# Minibinder swaps against an archaeal anthranilate phosphoribosyltransferase

A tryptophan, the only one in the target sequence, sits on a strand among hydrophobic and charged neighbours. It marks the site on an archaeal anthranilate phosphoribosyltransferase addressed by this 65-residue minibinder. All structures and outcomes here came from computational prediction, not from experiments.

Target sequence: MMLSLPPDASQVVPMIKEIIQSLVDNIDLTEEAAADALRAILKNDATNAQIGAFLTALRMKGETVEEMVGMARVMKEMCIKVELPSKEHLIDIVGTGGDRVKTFNISTIAALIVAGAGGRVAKHGNRAITGRCGSADLLEALGVNIRADPETVKQCINTSYIGFMFAPDYHPAMKRVMEPRREIGIRTIFNVLGPITNPAGVSSQLIGVPDESLIIKVARVLPRLGVKHAMVVHGQEGTDEISAAGKTKVAWIRDGGISLLELHPSRFGIDPVKPELIISDSVEKSLEIAVKVLCNCYEDKDPRKLFSLVNAAAGLIVAGLSDKFDDAFELAKESLESGKALERLKQLVKTSRGDHDRFEEVIERYSK

Starting binder: VLTDDEFFRALQELQAENAPPDGRVSLFDGDDEDGPGSAMYVDLDAFDELVDELEARNAAARAAQ

Computed backbone of the complex, before any changes:
Amino acid sequence: MMLSLPPDASQVVPMIKEIIQSLVDNIDLTEEAAADALRAILKNDATNAQIGAFLTALRMKGETVEEMVGMARVMKEMCIKVELPSKEHLIDIVGTGGDRVKTFNISTIAALIVAGAGGRVAKHGNRAITGRCGSADLLEALGVNIRADPETVKQCINTSYIGFMFAPDYHPAMKRVMEPRREIGIRTIFNVLGPITNPAGVSSQLIGVPDESLIIKVARVLPRLGVKHAMVVHGQEGTDEISAAGKTKVAWIRDGGISLLELHPSRFGIDPVKPELIISDSVEKSLEIAVKVLCNCYEDKDPRKLFSLVNAAAGLIVAGLSDKFDDAFELAKESLESGKALERLKQLVKTSRGDHDRFEEVIERYSK
Amino acid sequence: VLTDDEFFRALQELQAENAPPDGRVSLFDGDDEDGPGSAMYVDLDAFDELVDELEARNAAARAAQ
């Protein structure tokens, strides 16, 4: 009688253990070693304890550009892809989160304004944690089918100028790290990697970061991932958005080069607004704000309207539809005020095969 | 040792010193390429070298404390 051999768990443990030891010793991983570590984790060759230790050790050492590039490439290789015949004017507008100011869905509304102005948006997003509103939560509440498959997403982008890719559906391998991430309860490298691993392979991106130290790191990572046009932004009030309240630090990647600059609202002819009205603590409040912006219910100087417009202006520049911020701001304003941004949302509800009755009900409820 | 804000600004200054003349872009209507609304580009490899140099200075300053 022959006994079957048990699985050799030692092969799982030695590689991840050596990597964890290197990180604890404050030794940076090569791009290849970081990529190999993530592959091992996603093939279930690491325990939850080892994953938690790996993520925490990376965070304590400080994640490097090489480590981010290596892990991001693995995520892009393993994601379910949306194949588009043309990438003309195609962007994503996304934040890494973790900012101290809990705002309404500025980037999602800005994405709709860009779509209304003729940009094409391949929106990658997720749900928020309890008590907040993520891009997925907002779009679902508006009647969008957030669970659309790749072919349906392609149709959404081609017909409605915007499509939504729900991150858990397009990165199924990442399910392996969900429990360890929840259990350790801290922000990890994945909070940066999610936003930069777009399943449609966008080469143009507006990305917000929660602090100044990430501006440079993310700006150095994006070109290594094939991104050709980007703005990496951090607002003075501590948001991962372009600010209408004060200065915004920007790293602008274009034409194989990079520039660092600061934007101020006065360059748009805008008096700086007080940001208190941009705070949102619920899906219901974020939904109300989104509808009122998209239906043009707010006055021209309202912070919620202005924050949406300045972020859309940057999106239009990154999309290649404008070269200058003041021209881009006027294009964004026309998209919003003409009702084109709202029409793109209505089209997205239809092309995603969403809930048209829900959309109409929500618009009627909050447009006044 | 530079704060994050001081690092960003020091890097802007190094970038301006190293940008080629054809790396200037006007970002707003009516501004000259040399005006306050222009952007100064350096290529990505040159930028990485500037970042590495400034990070090395910060590391040396921390070690000397």

Each round tested swaps against the parent sequence, meaning the best design up to that point. Residues numbered above 200 belong to the target, and all others mentioned belong to the binder.

## Round 1: p.Leu11Met

Leu11, in the binder's first helix, packed against target Ile216 and Leu260. Predicted affinity increased after the swap, and the variant became the parent sequence.

Met11 kept Ile216 but lost Leu260 in this model, while binder Phe7 gained contact with Ile216 and Asp4 with Glu212. Flexible methionine may have let the helix settle more comfortably.

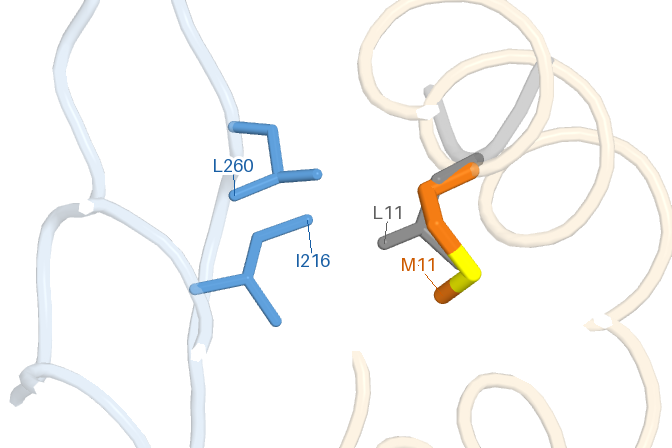
The p.Leu11Met swap beside Ile216 and Leu260, with the old side chain gray, the new one orange and target residues blue. Only one of the repeated predictions is pictured each time, with dashes for its possible hydrogen bonds; a bond that most other predictions lack is treated as absent in the text.

## Round 2: p.Tyr41Arg + p.Asp48Asn

Loop residue Tyr41 hydrogen-bonded to the target backbone at Arg254, Asp255 and Gly257. Asp48, in the second helix, formed a salt bridge with Arg220. The variant was predicted to bind more avidly than the parent sequence, and both swaps were carried forward.

Arg41 formed a salt bridge with Asp255 and packed on Gly257 and Ile258, though it lay near the like-charged Arg254. Asn48 held Arg220 through a hydrogen bond. The new charge pair may have helped, but neither swap was tested alone.

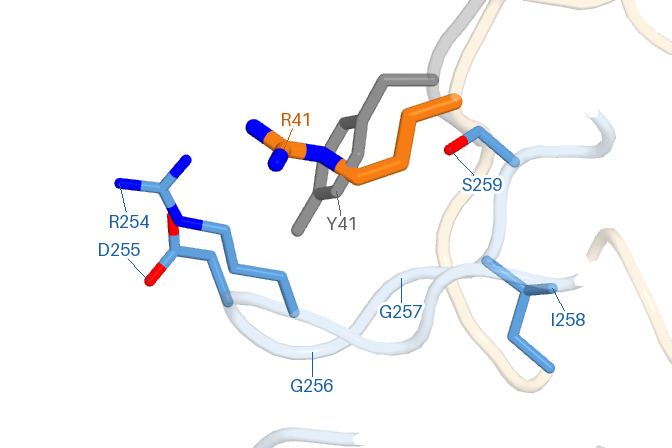
The p.Tyr41Arg swap beside target residues Arg254 through Ser259.

## Round 3: p.Phe47Glu

Phe47, in the second helix, rested on target Ile216, Arg220, Ile258 and Leu260. Predicted binding was sharply reduced, and the parent sequence stayed.

The variant could not be placed on the target with confidence. Although glutamate might pair with Arg220, putting a charge into this largely hydrophobic patch was probably too costly.

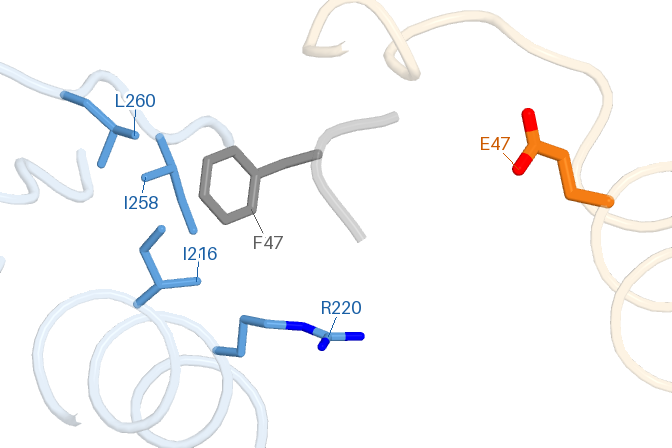
The p.Phe47Glu variant laid onto the earlier pose, with Ile216, Arg220, Ile258 and Leu260.

## Round 4: p.Leu27Val + p.Phe28Gln

Loop residue Leu27 packed on target Met231, Trp252, Leu261, Leu263 and Ile317, and its backbone hydrogen-bonded to Phe325. Phe28 lay against Leu263, Arg267, Phe268 and Phe325. The computed verdict was severe impairment, and both swaps were dropped.

Val27 had no lasting target contact, Gln28 only grazed Arg254, and neighbouring binder residues let go of Trp252 and Lys324. Shortening one hydrophobic side chain and making the other polar apparently unseated the loop, though their shares could not be separated.

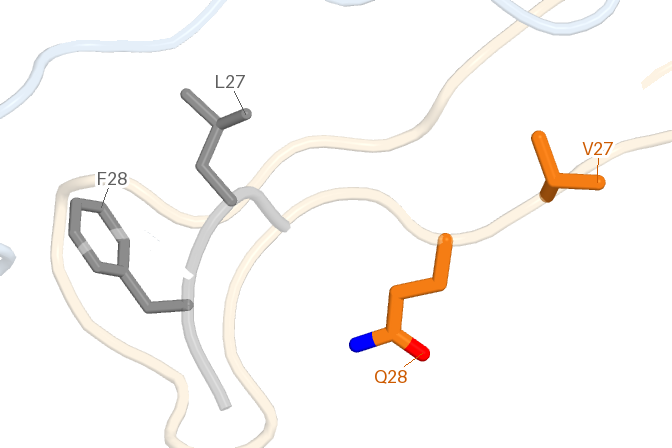
The p.Leu27Val + p.Phe28Gln swaps, with the old binder laid onto the new pose and no target residue close enough to draw.

## Round 5: p.Asp29Ile

Asp29, in the same loop, touched target Lys324. Modelled affinity decreased steeply, and the swap was discarded.

Ile29 packed on Trp252, Leu261, Leu263 and Phe325, while Leu27 lost Leu261 and binder Asp31 lost its salt bridge with Arg267. The added hydrophobic residue seems to have competed for the patch that Leu27 occupied, rearranging the loop.

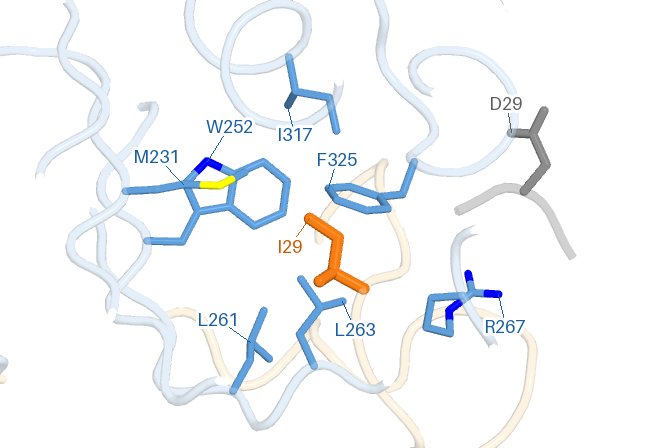
The p.Asp29Ile swap near Trp252, Leu261, Leu263 and Phe325, with the old binder laid onto the new pose.

## Round 6: p.Asn58Gln

Asn58, late in the second helix, made no consistent contact with the target. The variant was predicted to bind about as well as the parent sequence, which was retained.

Gln58 also stayed clear of the target, as might be expected for a conservative swap outside the interface.

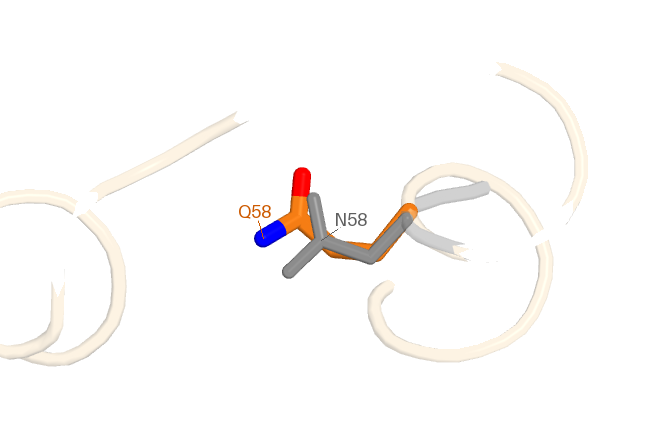
The p.Asn58Gln swap, with no target residue close enough to draw.

## Round 7: p.Phe47Leu

The parent sequence still had Phe47 against target Ile216, Arg220, Ile258 and Leu260. Predicted binding fell drastically with leucine there, and phenylalanine was kept.

As with glutamate, no reliable pose emerged. Hydrophobicity alone therefore seemed insufficient, and the patch probably needed the size or flat shape of the aromatic ring.

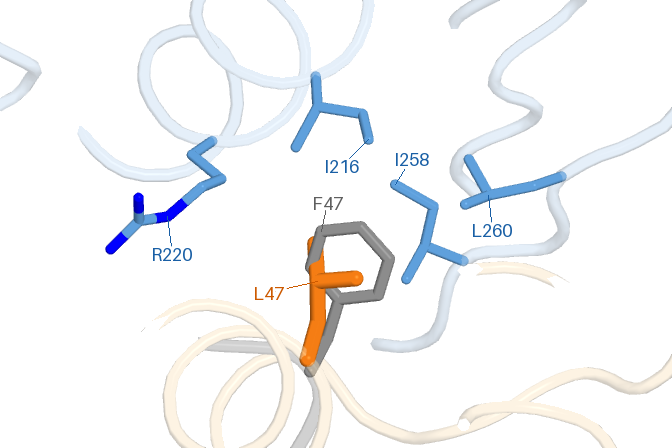
The p.Phe47Leu swap with Ile216, Arg220, Ile258 and Leu260.

## Round 8: p.Glu33Pro + p.Asn58Gln

Neither loop residue Glu33 nor helical Asn58 touched the target persistently. The computed verdict was essentially no change, and the parent sequence stood.

Both new residues remained off the interface. Binder Leu27 lost some packing while Gln15 and Ser26 gained hydrogen bonds, shifts that may have offset each other.

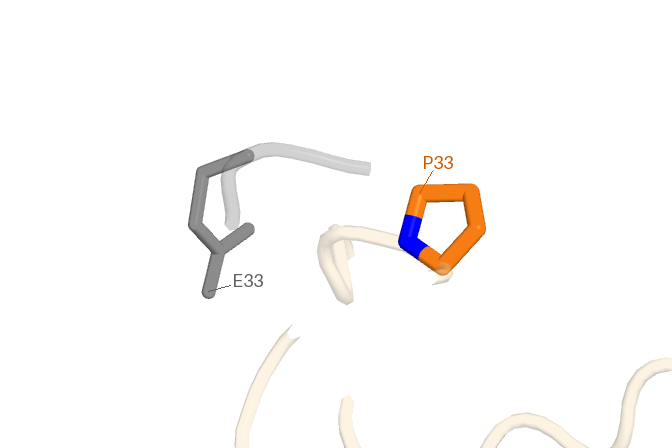
The p.Glu33Pro swap, with the old binder laid onto the new pose and no target residue close enough to draw.

## Round 9: p.Gln12Val + p.Leu44Phe

Gln12, in the first helix, packed on target Leu260 and hydrogen-bonded to its backbone. Leu44, in the second helix, contacted Pro223, Gly256, Gly257 and Ile258. Predicted affinity was maintained, and the pair was not adopted.

Val12 kept the packing but lost the hydrogen bond, while Phe44 additionally reached Ile253. A loss and a gain may have cancelled, or both swaps may have been neutral.

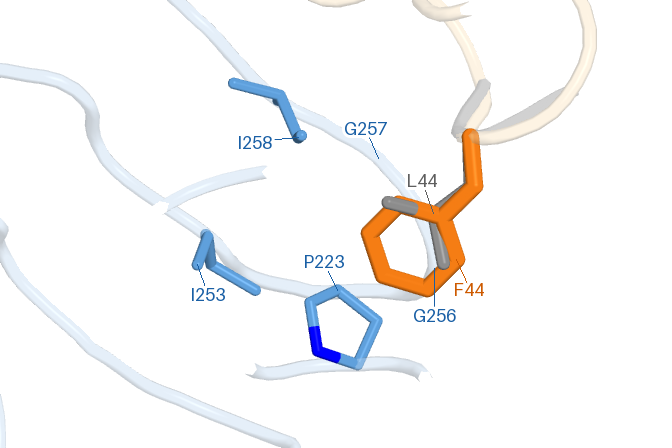
The p.Leu44Phe swap with Pro223, Ile253, Gly256, Gly257 and Ile258.

## Round 10: p.Ser26Ala + p.Leu27Arg

Ser26, on the binder's first strand, made a backbone hydrogen bond to target Lys324, and Leu27 filled the hydrophobic patch around Trp252. The variant was predicted to bind far less avidly than the parent sequence and was set aside.

Neither new residue held the target, and binder Phe28 shifted from Leu263 and Arg267 to Trp252. Charged arginine was a likely misfit here, although position 27 was never changed alone.

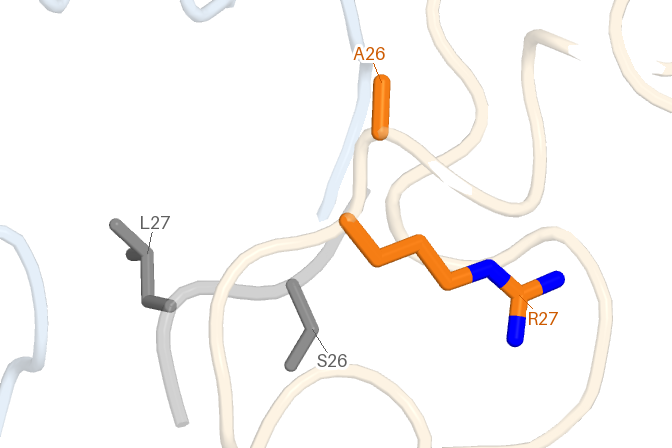
The p.Ser26Ala + p.Leu27Arg swaps, with the old binder laid onto the new pose and no target residue close enough to draw.

## Round 11: p.Ala39Val

Ala39, on the second strand, packed against target Leu261. Binding was reduced in the prediction, so alanine stayed.

Val39 added contact with Ser259, but binder Leu27 lost Met231, Leu263 and Ile317. The branched side chain may have crowded the loop. However, Leu27 lost the same contacts in round 8 without penalty, so they did not fully explain the result.

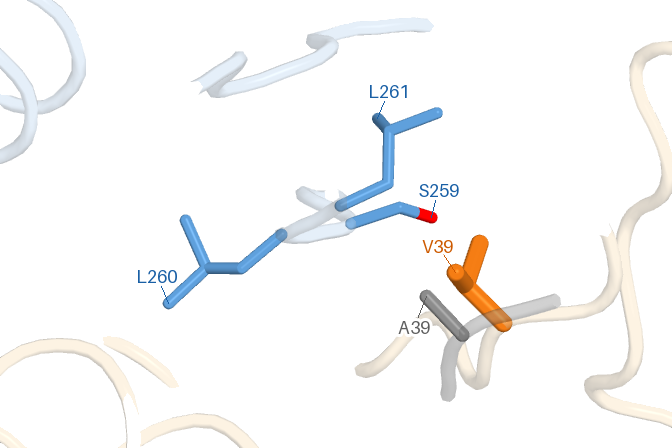
The p.Ala39Val swap with Ser259, Leu260 and Leu261.

## Round 12: p.Arg41His + p.Asn48Met

Arg41 paired with target Asp255, and Asn48 hydrogen-bonded to Arg220. The computed verdict was impairment, and neither swap was kept.

His41 hydrogen-bonded to Ser259 and the Arg254 backbone but formed no salt bridge, and Met48 merely packed on Arg220. Either lost polar interaction could have been responsible.

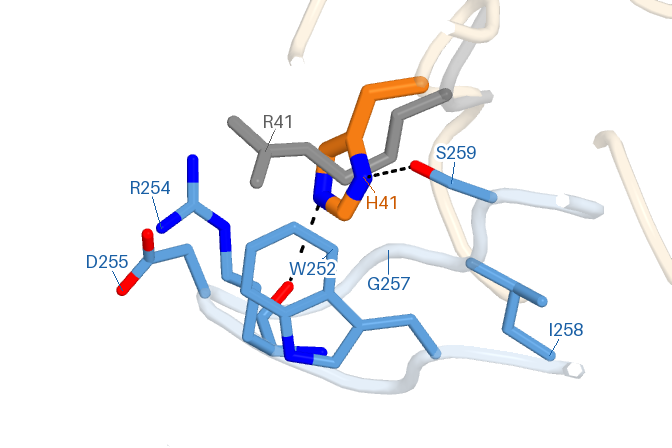
The p.Arg41His swap with Trp252, Arg254, Asp255, Gly257, Ile258 and Ser259.

## Round 13: p.Met40Gln

Met40, on the second strand, only brushed target Ile258 and Ser259. Predicted affinity decreased, leaving the parent sequence in place.

Gln40 was similarly peripheral, but binder Arg41 traded its Asp255 salt bridge for hydrogen bonds to the target backbone, and Phe28 lost Leu263. The effect was probably indirect, perhaps through the binder's own packing.

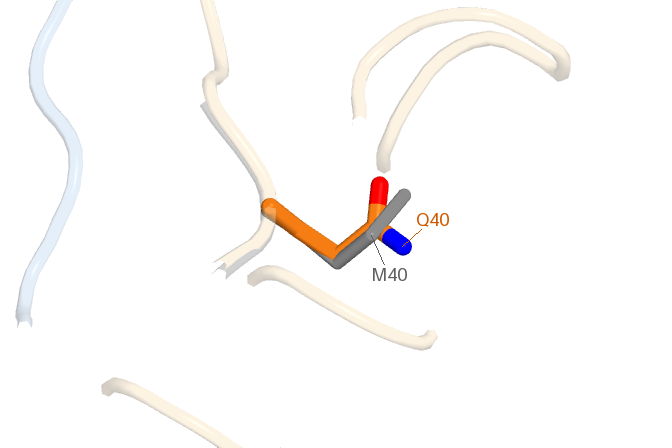
The p.Met40Gln swap, with no target residue close enough to draw.

## Round 14: p.Pro36His + p.Leu44Phe

Loop residue Pro36 had no stable target contact, while Leu44 lay against Pro223 and Gly256 through Ile258. The variant was predicted to bind more avidly and became the parent sequence.

His36 packed on target His264 and Arg267, binder Gly37 gained a backbone hydrogen bond with Glu262, and Phe44 again reached Ile253. Replacing proline may have freed the loop to approach the target. Round 9 hinted that Phe44 was not the main cause, but neither swap was isolated.

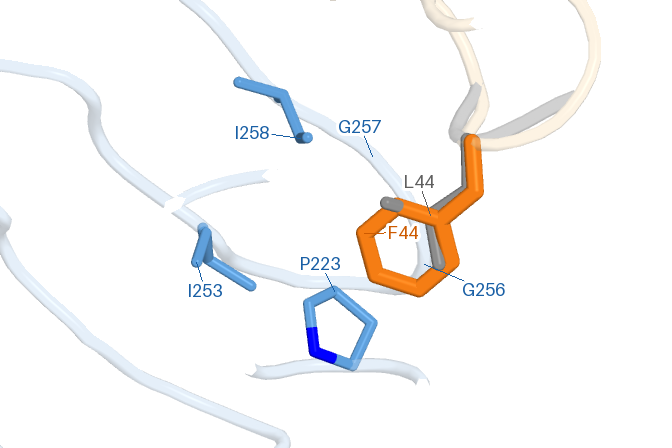
The p.Leu44Phe swap beside Pro223, Ile253 and Gly256 through Ile258.

## Round 15: p.Gln15Met

Gln15, in the first helix, hydrogen-bonded to the backbone of target Ile258. Predicted binding was about unchanged, and glutamine was retained.

Met15 packed on Ser259 and Leu260 instead, while binder Met11 lost the Leu260 contact it had regained. Packing and hydrogen bonding seemed roughly interchangeable here.

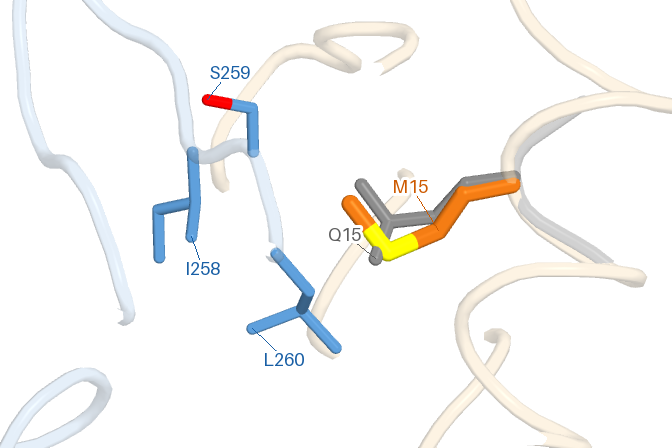
The p.Gln15Met swap with Ile258, Ser259 and Leu260.

## The resulting design

The best design came from round 14 and carried p.Leu11Met + p.Pro36His + p.Tyr41Arg + p.Leu44Phe + p.Asp48Asn. It was predicted to bind far better than the starting binder, with a confidently modelled interface.

Final binder: VLTDDEFFRAMQELQAENAPPDGRVSLFDGDDEDGHGSAMRVDFDAFNELVDELEARNAAARAAQ

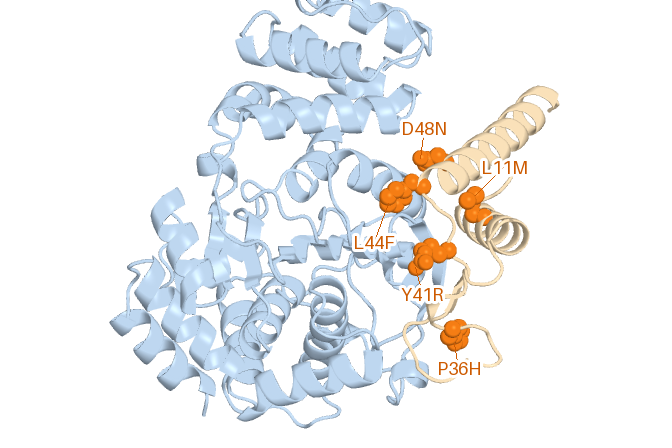
The final complex, with the target pale blue, the binder pale orange and side chains that differ from the start as orange spheres.

## What this target wants from a binder

The predictions favored filling two hydrophobic patches. The one around target Ile216, Ile258 and Leu260 preferred aromatic Phe47, with Met11 nearby. The one around Trp252, Leu263 and Phe325 suited the bulky, nonpolar pair Leu27 and Phe28.

At the edges, the favored designs had cationic Arg41 facing Asp255, polar Asn48 facing Arg220, His36 against His264 and Arg267, and Phe44 reaching Ile253, although each arrived with another swap. Binder positions 12, 15, 33 and 58 appeared tolerant of the swaps tried.

The predictions argued against shrinking or charging the hydrophobic anchors, adding a competing hydrophobic residue at position 29, enlarging Ala39 or making Met40 polar.